# Mutating an antibody Fv against a TubC N-terminal docking domain-containing protein

The target was a TubC N-terminal docking domain-containing protein from Comamonadaceae, possibly just one domain of it.

Target sequence (residues carry no prefix): MTPESILELLWAQGFTVCLVERYRLAVSPASTLQDSQRELLRANKAAIVAALREADSIIADLLKAAMLACDHHGDNPAAREAMCADCLATPPHLRADLLAHFKQTYRGQA

Starting Fv (heavy chain H:, light chain L:, each numbered sequentially): VH: EVKLQESGGGLVQPGGSLKLSCATSGFTPGIFLMYWVRQTPEKRLEWVAYIRIISGSIYYPDTVKGRFTISRDNAKNTLYLQMSRLKSEDTAMYYCARTDPVTREEYWGQGTTVTVSS VL: DIVLTQSPSSLSASLGDTITITCHASQNIGYDLSWYQQKPGNIPKLLIYKASRLQTGVPSRFSGSGSGTGFTLTISSLQPEDIATYYCQQDYSLPYTFGGGTKLEIK

Every structure and binding change described here was computed, and none was measured.

## H:P29L/H:I54L/L:R53K/L:D91P

In the starting design, the first parent, H:P29 in CDR-H1 rested against target D97, and H:I54 in CDR-H2 against A89 and P91. L:R53 in CDR-L2 hydrogen-bonded to the H72 backbone and leaned on H73, while L:D91 in CDR-L3 only grazed N76. With these four mutations, the binder was expected to bind less tightly.

H:L54 kept A89 but lost P91, L:K53 kept only the backbone bond, and neither H:L29 nor L:P91 held a lasting contact. Several small losses may have added up. The parent was kept.

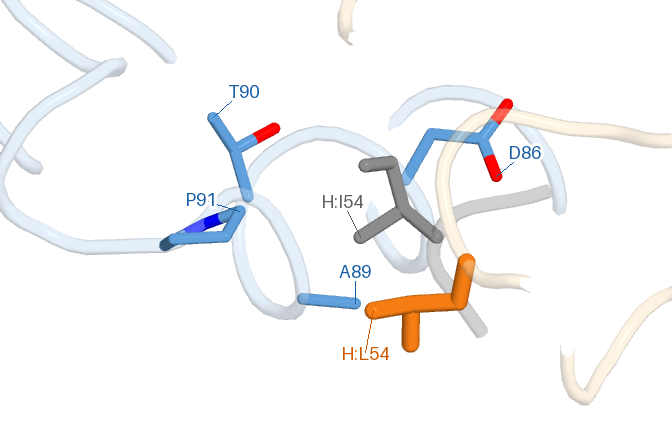
H:I54L beside target D86, A89, T90 and P91, with the old side chain gray, the new one orange and target residues blue. The close-ups each come from a single predicted structure, whose polar contacts are dashed; some don't hold up in repeat predictions, and the text doesn't count them.

## H:F32Y/H:S55G/H:T103F/H:R104G

H:F32 in CDR-H1 lay against M83, D86 and L98, and H:S55 in CDR-H2 brushed D86 and A89. In CDR-H3, H:T103 skimmed H73, H101, T105 and Y106, while H:R104 touched H73 and formed a salt bridge with D75. As a result of these mutations, predicted affinity fell sharply.

The mutant could not be placed reliably on the target, so its contacts were unknown. Glycine cannot form the D75 salt bridge, which was one plausible cause. The parent stayed.

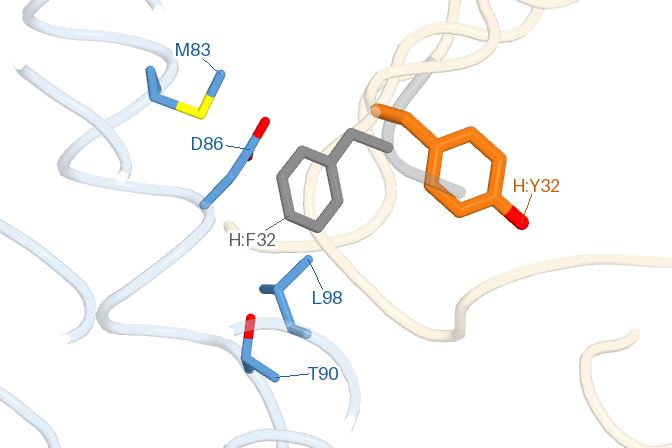
H:F32Y, overlaid on the parent's pose, near target M83, D86, T90 and L98.

## H:R52K/H:V102I/H:R104E/L:D91L

H:R52 in CDR-H2 paired with D86, as H:R104 did with D75. H:V102 in CDR-H3 nestled against H101, F102 and T105, its backbone hydrogen-bonding to Y106, and L:D91 lay at the fringe by N76. For binding to the target, this set was predicted to be strongly detrimental.

No dependable binding mode emerged. Glutamate facing D75 would turn attraction into repulsion, though the other mutations may have contributed. None was retained.

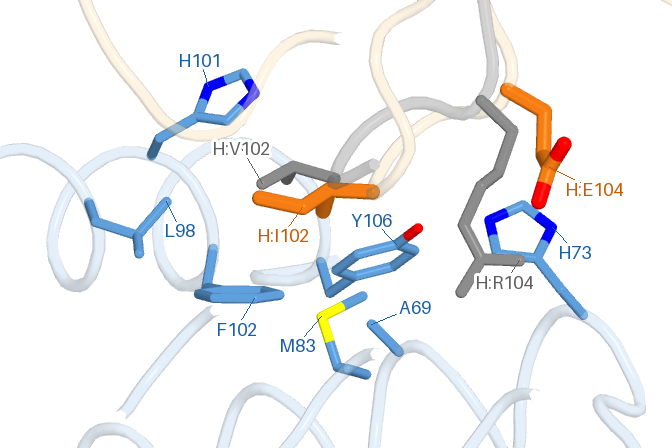
H:V102I and H:R104E with target A69, H73, M83, L98, H101, F102 and Y106.

## H:P29R

This mutation replaced the proline resting against D97 with a long, positively charged side chain. In the H:P29R variant, predicted recognition of the target was better.

The arginine formed salt bridges with E8 and D97, and H:I54 gained contacts with W11 and T90. Linking acidic residues on separate target helices probably helped in this setting. The mutant became the parent.

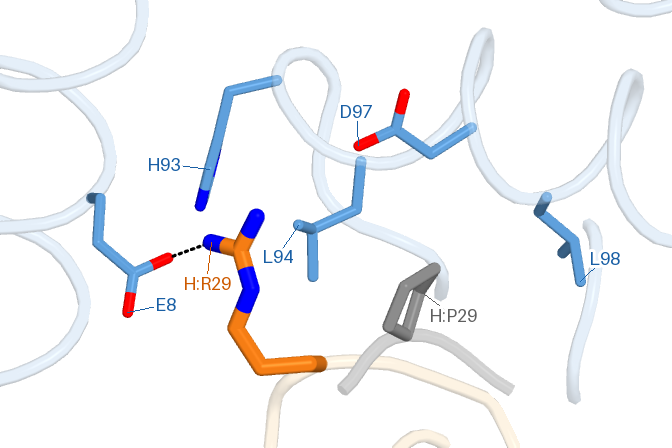
H:P29R among target E8, H93, L94, D97 and L98.

## H:I54Y

H:I54 now touched W11, A89, T90 and P91, a largely nonpolar patch. With H:I54Y, the binder was expected to bind about as tightly.

Tyrosine kept those partners and reached L94. Framework residue H:N74 also met W11, and L:Y49 hydrogen-bonded to H73. The patch evidently had room for a ring, but the contacts did not explain the lack of a gain. The parent was unchanged.

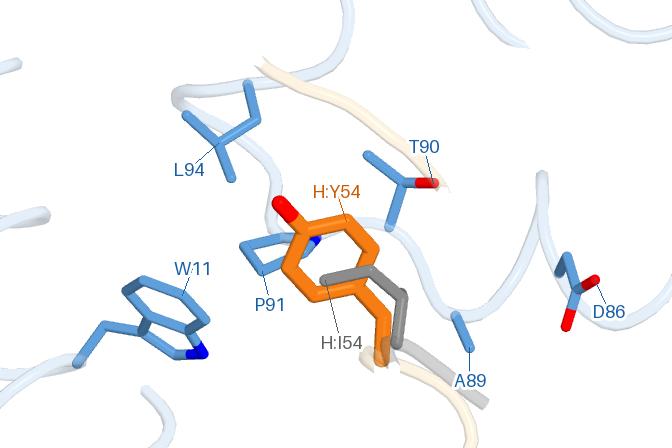
H:I54Y with target W11, D86, A89, T90, P91 and L94.

## H:P101A

H:P101 in CDR-H3 made only glancing contact with M83. As a result of H:P101A, predicted affinity held roughly steady.

Alanine touched M83 just as lightly, and H:I54 lost W11. The loop apparently did not need proline's rigidity here. The parent was kept.

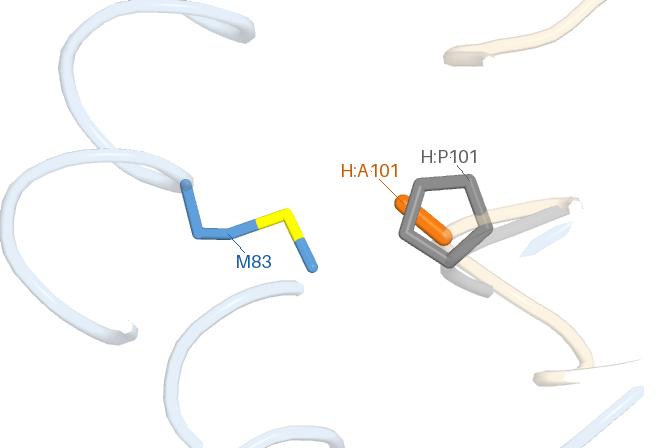
H:P101A next to target M83.

## H:I31N/H:D100T/H:V102P/H:T103Y

H:I31 in CDR-H1 pressed against D86 and L98. In CDR-H3, H:D100 hydrogen-bonded to target H101, H:V102 engaged H101, F102, T105 and Y106, and H:T103 touched T105. For binding to the target, the combination was predicted to be highly detrimental.

The modelled complex was too uncertain to interpret. Proline lacks a backbone NH and restricts loop shape, so it may have disrupted the fit at H:102, while asparagine put a polar group near L98. The mutant was dropped.

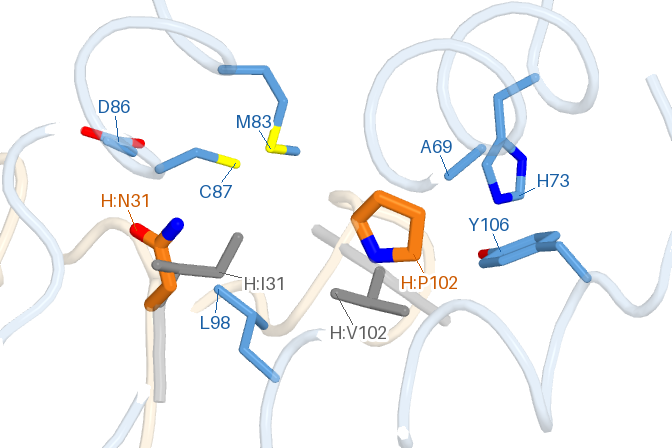
H:V102P and H:I31N with target A69, H73, M83, D86, C87, L98 and Y106.

## H:I54Y/H:P101A/H:E106D/L:Y49N

H:I54 covered W11, A89, T90 and P91, and H:P101 grazed M83. H:E106 in CDR-H3 had no lasting target contact, while framework residue L:Y49 leaned on H73. In this variant, predicted recognition of the target improved.

H:Y54 traded W11 for L94, H:A101 still grazed M83, and neither H:D106 nor L:N49 engaged the target. Elsewhere, H:I31 gained F102, H:S55 gained A85 and H:N74 gained W11, although H:R29 lost its bridge to E8. H:I54Y and H:P101A had each been neutral alone, so the benefit may have come from their pairing or from the other mutations. All four were carried forward in the new parent.

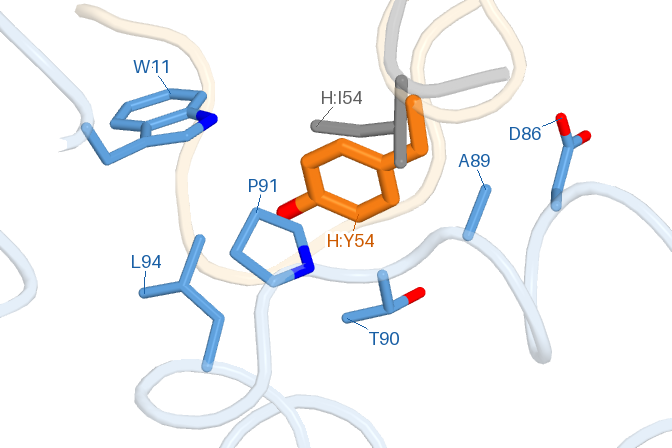
H:I54Y in the combined mutant, with target W11, D86, A89, T90, P91 and L94.

## H:R104H

H:R104 lay against H73 and formed a salt bridge with D75 in the adjoining target loop. With H:R104H, the binder was expected to bind less tightly.

Histidine still touched H73 but offered D75 only a hydrogen bond. H:V102 exchanged H101 and T105 for contacts with H73, M83 and Y106, and H:D100 lost its bond to H101. A shorter, mostly uncharged side chain probably anchored CDR-H3 less well. Arginine was retained.

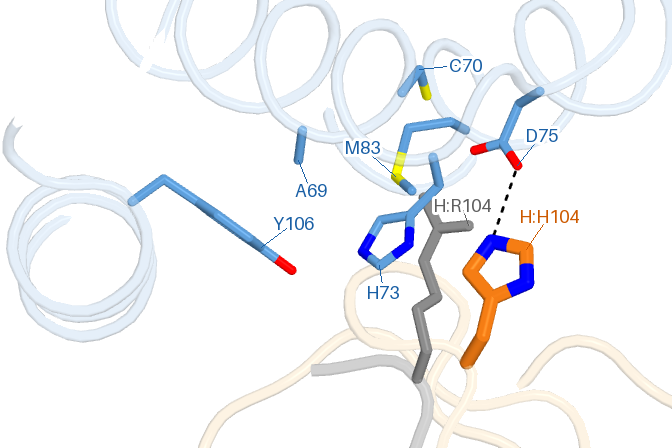
H:R104H with target A69, C70, H73, D75, M83 and Y106.

## H:R29Y/H:I31F/H:Y54M/H:S55G

In this parent, H:R29 rested on H101, and H:I31 on D86, L98 and F102. H:Y54 spanned A89, T90, P91 and L94, while H:S55 touched A85 and hydrogen-bonded to D86. As a result of the four mutations, predicted affinity decreased.

H:Y29 met D97, and H:F31 exchanged F102 for M83. H:M54 kept only T90 and L94, and H:G55 merely skimmed D86 and A89. Thinner coverage by CDR-H2 was a plausible cause, though no mutation was isolated. The parent stayed.

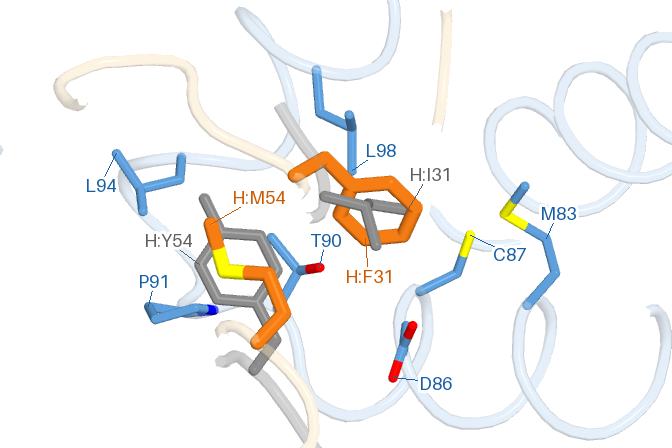
H:Y54M and H:I31F with target M83, D86, C87, T90, P91, L94 and L98.

## H:G30W/H:D100Y/H:R104S/L:D32G

H:G30 in CDR-H1 brushed L98 and H101. H:D100 hydrogen-bonded to H101, H:R104 engaged H73 and D75, and L:D32 in CDR-L1 hydrogen-bonded to N76. For binding to the target, these mutations were predicted to be severely detrimental.

The binder shifted position. H:W30 lay across L94, D97, L98 and H101, but the other three new residues made no stable contact. H:F32 gained D86 and H:Y54 gained W11, while H:I31 lost D86, L98 and F102. The added bulk apparently could not replace the polar anchors, and may itself have displaced the binder. The set was discarded.

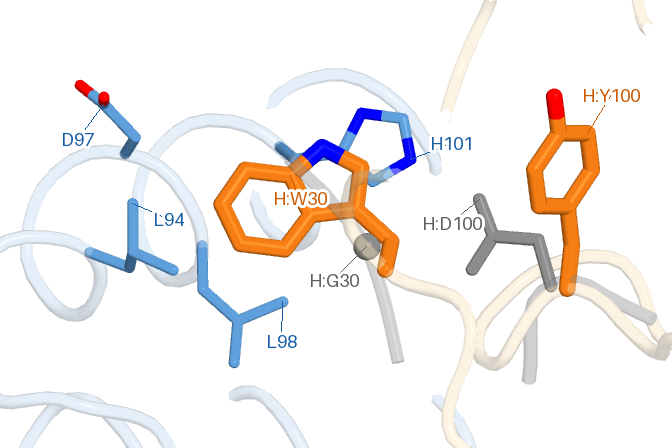
H:G30W and H:D100Y with target L94, D97, L98 and H101.

## H:G30M/H:R52L/H:Y54I/H:D100H

H:G30 sat close to L98 and H101, and H:R52 touched A82 while forming a salt bridge with D86. H:Y54 covered A89, T90, P91 and L94, and H:D100 bonded to H101. In this variant, predicted recognition of the target was much poorer.

H:M30 reached W11 and L94, and H:H100 lay against H101. H:L52 hardly reached A82 or D86, H:I54 met D86 but gave up P91 and L94, and H:I31 lost D86 and F102. Removing the positive partner of D86 was a likely contributor, possibly alongside crowding at H:30. The parent was kept.

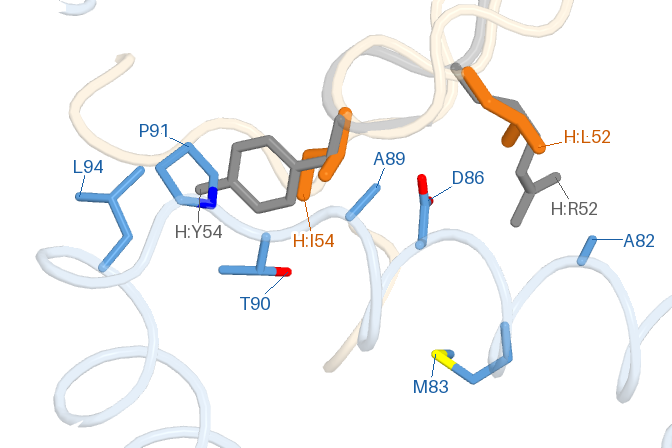
H:Y54I and H:R52L with target A82, M83, D86, A89, T90, P91 and L94.

## H:R29P

This mutation restored the starting proline in place of an arginine that now rested on H101. With H:R29P, the binder was expected to bind about as tightly.

Proline touched D97 and H101, and its backbone hydrogen-bonded to H101. Arginine's earlier advantage probably depended on salt bridges that it was not making in this parent. H:R29 nevertheless stayed.

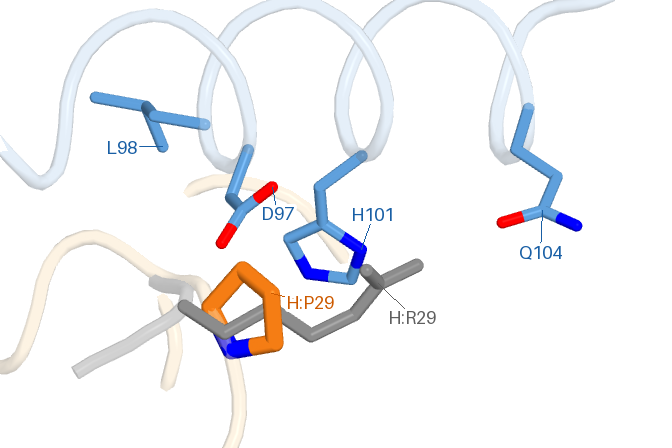
H:R29P with target D97, L98, H101 and Q104.

## H:S55T

H:S55 lay against A85 and D86 and hydrogen-bonded to the latter. As a result of H:S55T, predicted affinity was essentially unchanged.

Threonine kept both neighbors without the hydrogen bond, and H:R52 lost A82. The bond seemed dispensable, perhaps because H:R52 still paired with D86. Serine was retained.

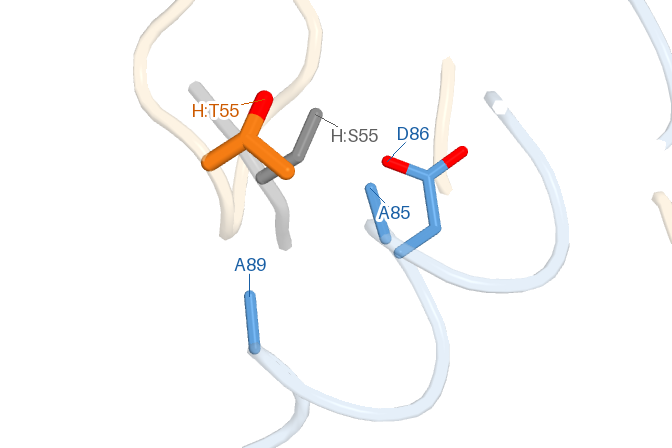
H:S55T beside target A85, D86 and A89.

## H:T103S

H:T103 made only faint contact with H101 and T105. For binding to the target, H:T103S was predicted to be neutral.

Serine skimmed the same residues and Y106. Threonine's methyl group probably contributed little at this edge of the interface. The parent was unchanged.

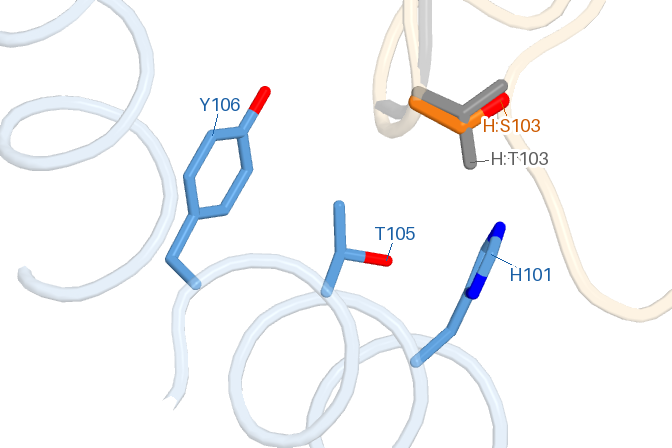
H:T103S near target H101, T105 and Y106.

## H:I31P/H:M34L/H:Y54F/H:D100H

H:I31 touched D86, L98 and F102, whereas H:M34, also in CDR-H1, had no regular target partner. H:Y54 covered A89, T90, P91 and L94, and H:D100 hydrogen-bonded to H101. In this variant, predicted recognition of the target was better.

H:F54 spread over W11, D86, T90, P91 and L94. H:P31 kept only L98, H:L34 remained out of contact, and H:H100 lay against H101. The H:T28 backbone gained a hydrogen bond to W11 and H:R29 regained its E8 bridge, though H:N74 no longer packed against W11. Closer engagement of that helix may explain the gain, but no single mutation could be credited. H:D100H had also appeared in a much poorer mutant, showing how little a group reveals about one member. This mutant became the parent.

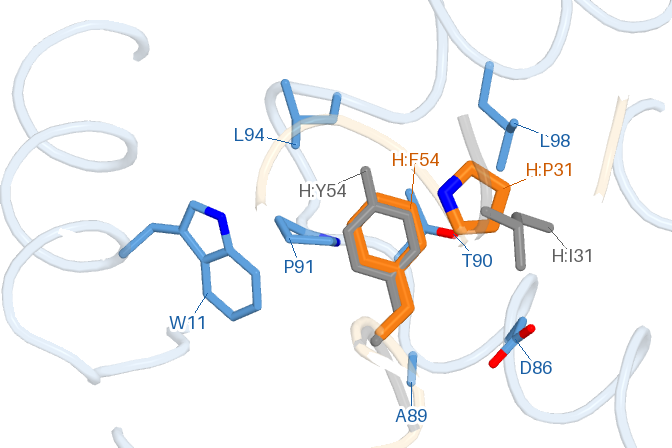
H:Y54F and H:I31P with target W11, D86, A89, T90, P91, L94 and L98.

## H:F54I

The ring of H:F54 contacted W11, D86, T90, P91 and L94. With H:F54I, which restored the starting residue, the binder was expected to bind less tightly.

Isoleucine reached only D86, A89 and T90. The hydrogen bonds from H:T28 and H:N74 to W11 disappeared, as did that from the H:S55 backbone to D86. Isoleucine had matched tyrosine earlier, when it still reached W11 and P91, so coverage of the patch seemed to matter more than a ring as such. Phenylalanine stayed.

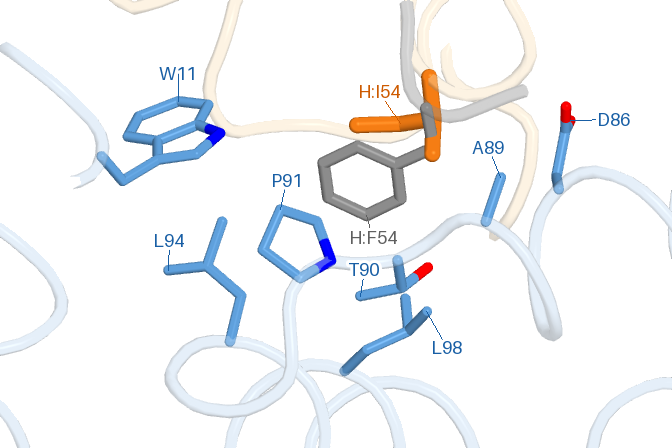
H:F54I with target W11, D86, A89, T90, P91, L94 and L98.

## L:R53V

L:R53 hydrogen-bonded to the H72 backbone and to H73, against which it also lay. As a result of L:R53V, predicted affinity held about level.

Valine made no lasting contact, so those interactions apparently added little, perhaps because water competes well for polar groups at an interface's rim. The parent was kept.

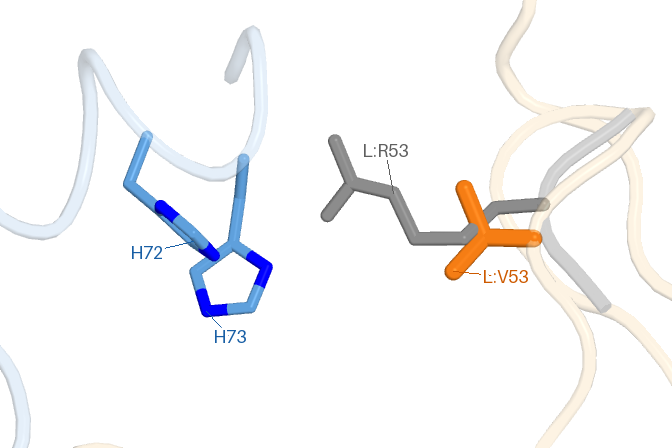
L:R53V beside target H72 and H73.

## What the predictions favored

The best design carried H:P29R/H:I31P/H:M34L/H:I54F/H:D100H/H:P101A/H:E106D/L:Y49N. It was predicted to bind far better than the starting Fv, with a confidently modelled interface.

Final sequence: VH: EVKLQESGGGLVQPGGSLKLSCATSGFTRGPFLLYWVRQTPEKRLEWVAYIRIFSGSIYYPDTVKGRFTISRDNAKNTLYLQMSRLKSEDTAMYYCARTHAVTREDYWGQGTTVTVSS VL: DIVLTQSPSSLSASLGDTITITCHASQNIGYDLSWYQQKPGNIPKLLINKASRLQTGVPSRFSGSGSGTGFTLTISSLQPEDIATYYCQQDYSLPYTFGGGTKLEIK

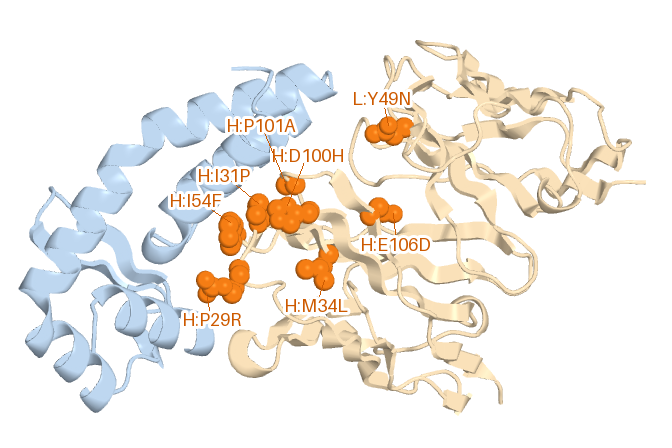
The final complex, with the target pale blue, the binder pale orange and side chains that differ from the start as orange spheres.

The predictions favored positive side chains facing the target's acidic residues: H:R104 and L:K50 at D75, H:R52 at D86, and H:R29 at E8. Single mutations supported arginine at H:104, and at H:29 only where it formed salt bridges. The case for H:R52 rested on combined mutants, and L:K50 was never varied.

They also favored a large nonpolar side chain at H:54, with phenylalanine spanning W11, T90, P91 and L94. Compact nonpolar residues completed the core, with H:P31 on L98, H:A101 on M83 and H:V102 on H101, F102 and T105. H:H100 met H101, while hydrogen bonds tied H:T28 and H:N74 to W11, H:A75 to A12, H:V102 to Y106 and L:D32 to N76. Conservative changes at H:55 and H:103 were tolerated, as was valine at L:53.

The changes to avoid were removing or reversing the charge at H:104 and shrinking H:54 until it no longer covered its patch. Replacing H:R52 or H:V102, or adding bulk at H:G30, also looked risky, although these were tried only alongside other mutations.